# Design review: a minibinder for a Parcubacteria dUTP diphosphatase

The starting design was a 65-residue minibinder that laid its third strand alongside a strand of the target, dUTP diphosphatase from the Parcubacteria group. All structures and binding effects here were computed, not measured, and may be mistaken.

Target sequence: MRVRIKRIDKSLPLPEYKTGGAVAFDLSARISATILPKQVVFVPLNVALEPPDGYMVMLAARSSLHKKGLMLANGVGIIDRDFSGNEDEYHAALYNFTDEPVKVKQGERLVQGVFKKYDKAEWEEVEDLGNKTRGGFGSTGKN

Starting binder: QKDGDFEILRLEIEELKDPKGKKMYSYYVKIRDKDGKEKEHVFATKTKLSYSEVYRMMKKFLKDD

In that strand, binder Glu40, His41 and Val42 met target Ile31 through Thr34. Binder Leu16, in the first strand, lay against target Phe42, while Phe61, in the helix, covered target Thr34 and Leu36.

## 1. Val42 to Leu, Phe43 to Leu

Binder Val42 packed against target Ile31, Ala33 and Val41 and shared backbone hydrogen bonds with Ser32 and Thr34. Its neighbor Phe43 grazed target Thr34 and Val41. The mutant's predicted engagement faded sharply, leaving no reliable pose. Leucine is longer than valine and less suited to strands, so it may have disturbed the pairing.

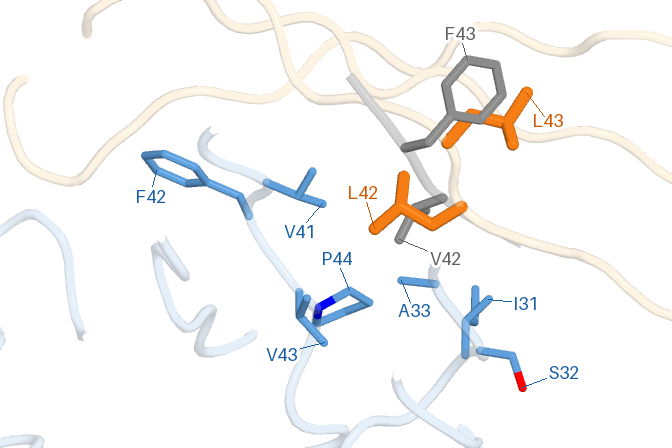
Val42 to Leu and Phe43 to Leu near target Ile31, Ala33 and Val41, with old side chains gray, new ones orange and target residues blue. The close-ups each come from a single predicted structure, whose polar contacts are dashed; the text counts only contacts that most of the models share.

## 2. Leu16 to Trp, His41 to Arg

Binder Leu16 touched target Phe42, and His41 hydrogen-bonded to target Ser32 and Thr34 while packing on both and on Ala33. Per the model, binding moved downward from the running best. Trp16 also reached target Val40, but Arg41 kept only a bond to Thr34 and packing on Ser32 and Ala33. Flexible arginine perhaps fitted this polar patch less well than a compact ring.

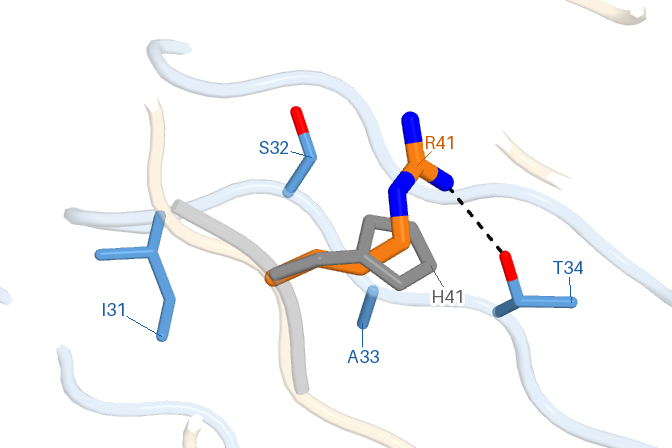
His41 to Arg beside target Ser32, Ala33 and Thr34.

## 3. Val42 to Gln, Phe61 to Thr

Binder Val42 sat among target Ile31, Ala33 and Val41, while Phe61 covered target Thr34 and Leu36. Introducing the pair greatly decreased predicted affinity, and no dependable complex emerged. Both replacements put polar groups against largely hydrophobic surfaces, so either could have been responsible.

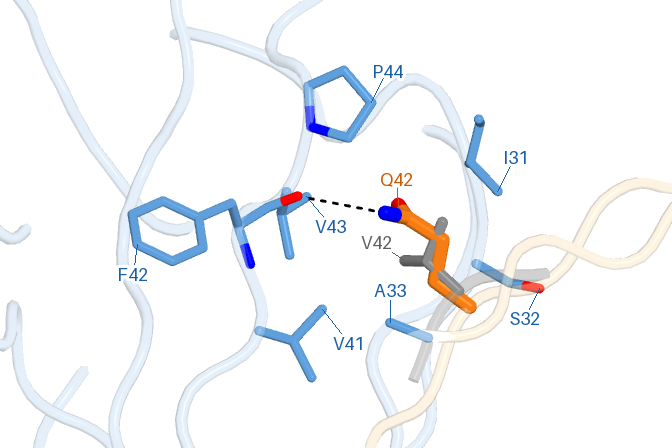
Val42 to Gln near target Ile31, Ala33 and Val41.

## 4. Leu16 to Trp, Phe43 to Leu

Binder Leu16 rested on target Phe42, and Phe43 brushed target Thr34 and Val41. Modelled engagement weakened. Trp16 again added target Val40, Leu43 kept its light touch, and hydrogen bonds appeared elsewhere, so the contacts did not explain the decline. The surviving pose suggested that Leu42 had been the greater problem in mutant 1.

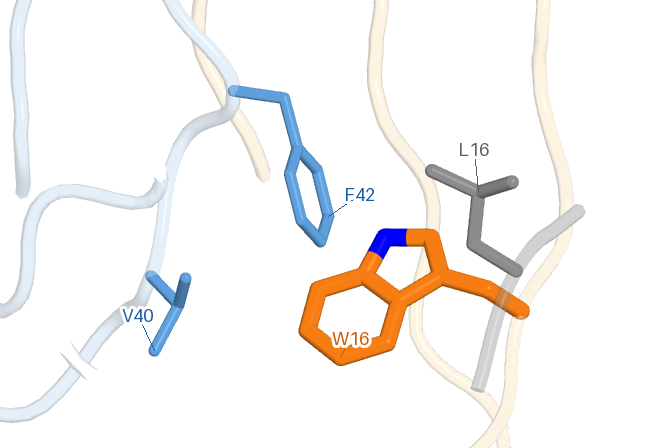
Leu16 to Trp beside target Val40 and Phe42.

## 5. Lys46 to Phe, Phe61 to Ile

Binder Lys46, in a loop, lay against target Gln39, and Phe61 spanned target Thr34 and Leu36. Computed binding fell below the running best. Phe46 still met Gln39. Ile61 kept Thr34 and the backbone hydrogen bond to target Lys103 but lost Leu36, probably for want of the ring's reach.

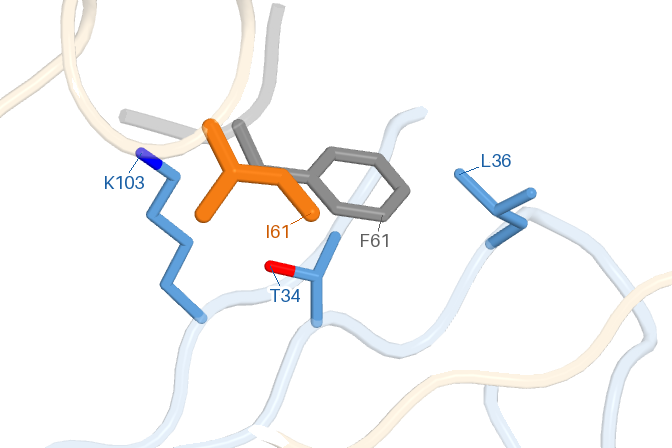
Phe61 to Ile near target Thr34, Leu36 and Lys103.

## 6. Glu40 to Asp, Ala44 to Val

Binder Glu40 packed on target Ile31, its backbone bonding to Ser32. Ala44 lightly touched target Leu36 and Gln39 through Val41. These replacements cut predicted affinity severely, with no trustworthy pose. Branched valine may have crowded the space around position 44, though the shorter acid was not tested separately.

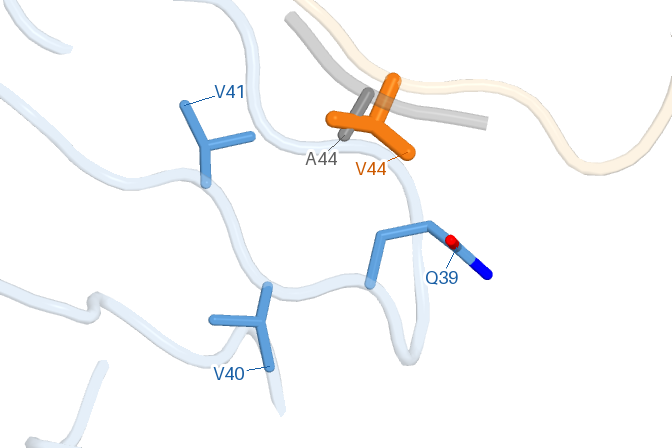
Ala44 to Val beside target Gln39, Val40 and Val41.

## 7. Tyr28 to Ile, Glu40 to Leu

Binder Tyr28, in the second strand, and Glu40 both leaned on target Ile31. The mutant's expected engagement faded. Leu40 preserved the old contacts, while Ile28 only skimmed Ile31. Binder Pro19 and Met57 gained packing, but His41 stopped packing on target Thr34. A small shift in seating may have outweighed the added hydrophobicity.

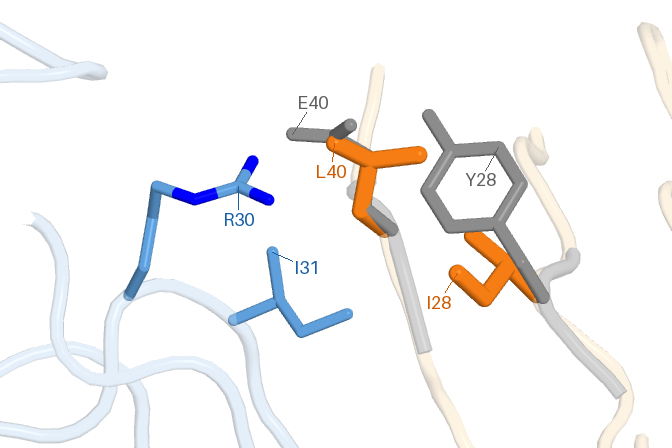
Glu40 to Leu and Tyr28 to Ile near target Arg30 and Ile31.

## 8. Phe43 to His, Asp65 to Val

Binder Phe43 had marginal contact with target Thr34 and Val41, as did the terminal Asp65 with target Lys103. Per the model, binding dropped steeply and the pose became uncertain. Such faint contacts hardly accounted for this; Phe43 may have supported the binder's own fold, where polar histidine would serve poorly.

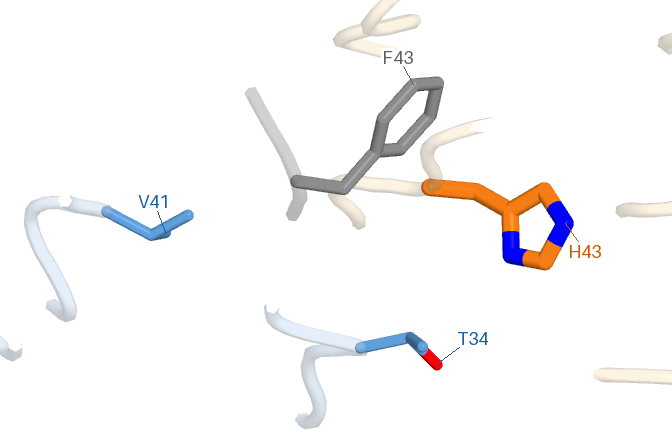
Phe43 to His beside target Thr34 and Val41.

## 9. His41 to Thr, Ala44 to Asp

Binder His41 bonded to target Ser32 and Thr34, and Ala44 sat close to target Val40 and Val41. Introducing both replacements decreased predicted affinity drastically, leaving no credible placement. Threonine was probably too short to reproduce histidine's bonds, and aspartate may have buried a charge beside the valines.

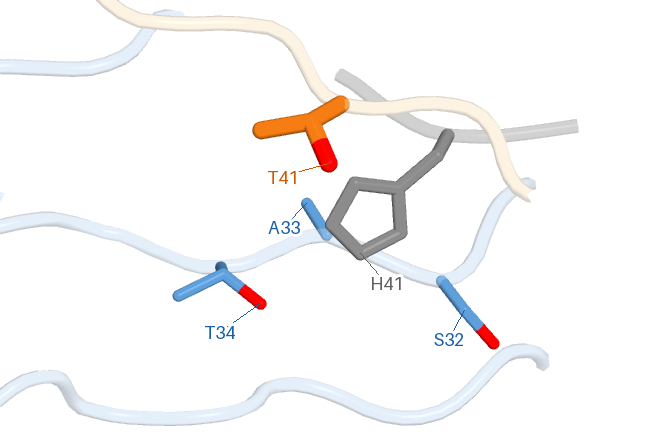
His41 to Thr near target Ser32, Ala33 and Thr34.

## 10. Tyr28 to Thr, Glu40 to Asp

Binder Tyr28 and Glu40 each packed against target Ile31. Predicted engagement intensified, and this mutant became the running best, carrying both replacements forward. Asp40 retained Ile31 and the backbone bond to target Ser32, while Thr28 scarcely reached Ile31, so no new contact explained the gain. Asp40 was evidently compatible with the pose, pointing to Val44 as the likelier trouble in mutant 6.

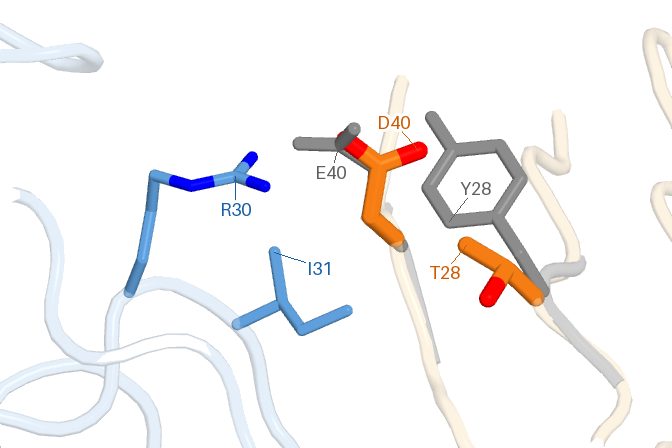
Glu40 to Asp and Tyr28 to Thr near target Arg30 and Ile31.

## 11. Asp40 to Asn, Ala44 to Ile

Binder Asp40 met target Ile31 and Ser32, while Ala44 grazed several target residues, including Gln39 through Val41. Modelled binding sank far below the running best, without a convincing pose. Crowding by branched isoleucine would fit the earlier valine result, although removing the charge at position 40 could have contributed.

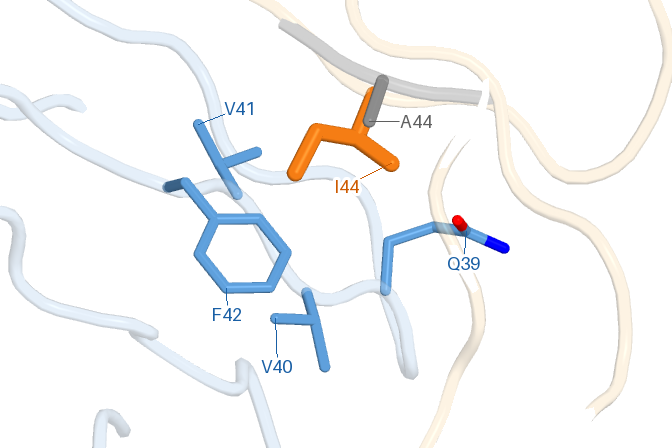
Ala44 to Ile, laid onto the earlier design's pose, beside target Gln39 through Phe42.

## 12. Ala44 to Ser, Phe61 to Ile

Binder Ala44 lay near target Val40, and Phe61 covered target Thr34 and Leu36. The pair lowered predicted affinity. Ser44 hydrogen-bonded to the backbone of Val40, and the pose survived, consistent with room for only a small residue. Ile61 again lost Leu36, a plausible cause of the decline.

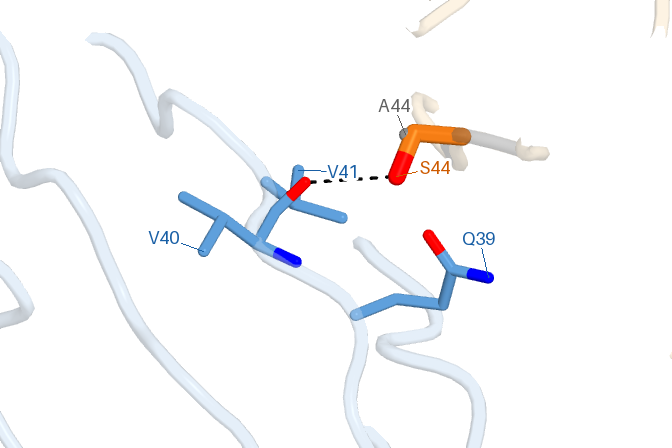
Ala44 to Ser beside target Gln39, Val40 and Val41.

## 13. Glu12 to Lys, Met24 to Ile

Binder Glu12, in the first strand, had no persistent target contact; Met24, in the second, packed on target Phe42. Computed engagement strengthened, and both replacements entered the running best. Ile24 still met Phe42, and Lys12 stayed clear of the target. Stiffer, strand-favoring isoleucine may have steadied that contact, but the charge reversal could also have helped.

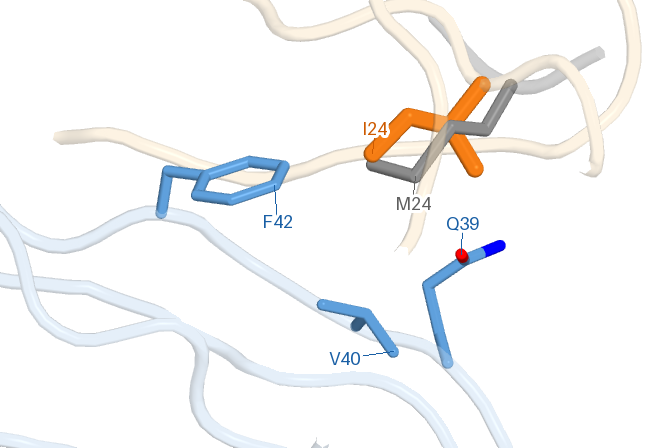
Met24 to Ile near target Gln39, Val40 and Phe42.

## 14. Asp18 to Ala, Lys46 to Arg

Binder Asp18 rested against target Val40, and Lys46 brushed target Lys38 and Gln39. Per the model, binding moved downward. Arg46 packed on Gln39 and bonded to the backbone of Lys38, but Ala18 lost Val40. The new bond on an exposed loop perhaps could not repay that loss.

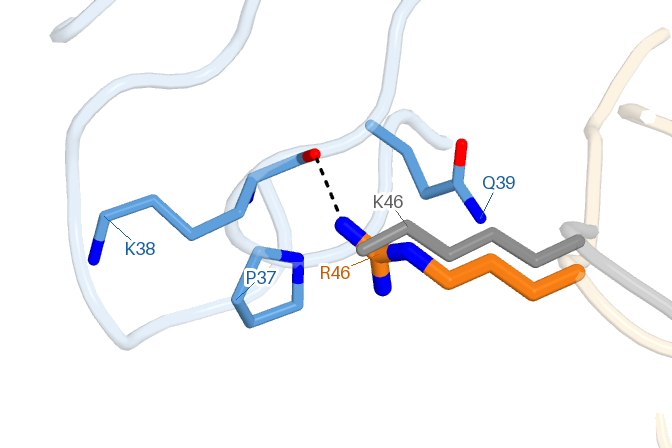
Lys46 to Arg beside target Pro37, Lys38 and Gln39.

## 15. Ile24 to His, His41 to Gln

Binder Ile24 packed on target Phe42, and His41 bridged target Ser32 and Thr34. Introducing these replacements reduced predicted affinity heavily, and the binder found no reliable position. One made a hydrophobic contact more polar and the other removed a rigid hydrogen-bonding ring; either might have been costly.

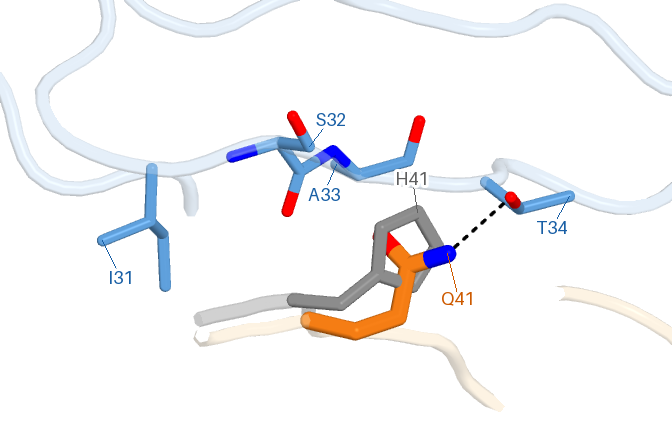
His41 to Gln near target Ile31 through Thr34.

## 16. Lys17 to Arg, Lys22 to Arg

Binder Lys17 skimmed target Phe42, and Lys22 had no lasting target contact. Expected engagement remained about steady, and the running best was retained. Contacts were unchanged, as seemed reasonable for peripheral replacements that preserved charge.

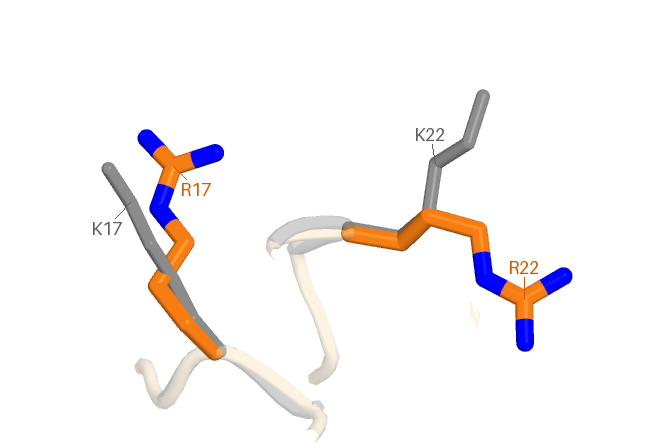
Lys17 to Arg and Lys22 to Arg, with no target residue close enough to be drawn.

## What the predictions favored

The best design overall was mutant 13, combining Glu12 to Lys, Met24 to Ile, Tyr28 to Thr and Glu40 to Asp. It was predicted to bind better than the start, with a confidently modelled interface.

Final binder: QKDGDFEILRLKIEELKDPKGKKIYSYTVKIRDKDGKEKDHVFATKTKLSYSEVYRMMKKFLKDD

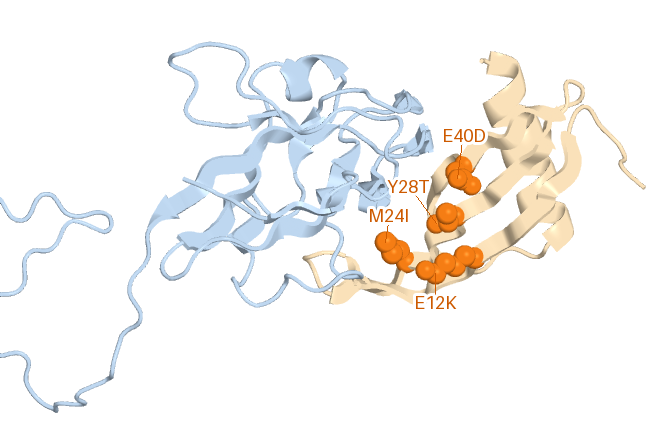
The final complex, with the target pale blue, the binder pale orange and side chains differing from the start as orange spheres.

Replacements always came in pairs, so individual preferences remained inferences. The predictions favored a binder strand paired with target Ser32 and Thr34, carrying histidine at position 41 for hydrogen bonds and valine at 42 against target Ile31, Ala33 and Val41. Phenylalanine at 43 and tiny alanine at 44 completed the strand, and Asp40 did well together with Thr28.

Around that strand, they favored aliphatic Leu16 and Ile24 on target Phe42, Asp18 on target Val40, and the ring of Phe61 reaching target Leu36 alongside Met57. They disfavored replacing His41 or Val42, branching or charge at 44, tryptophan at 16, smaller residues at 61, and histidine at 24 or 43. Extra contacts at the rim were not enough to raise predicted affinity.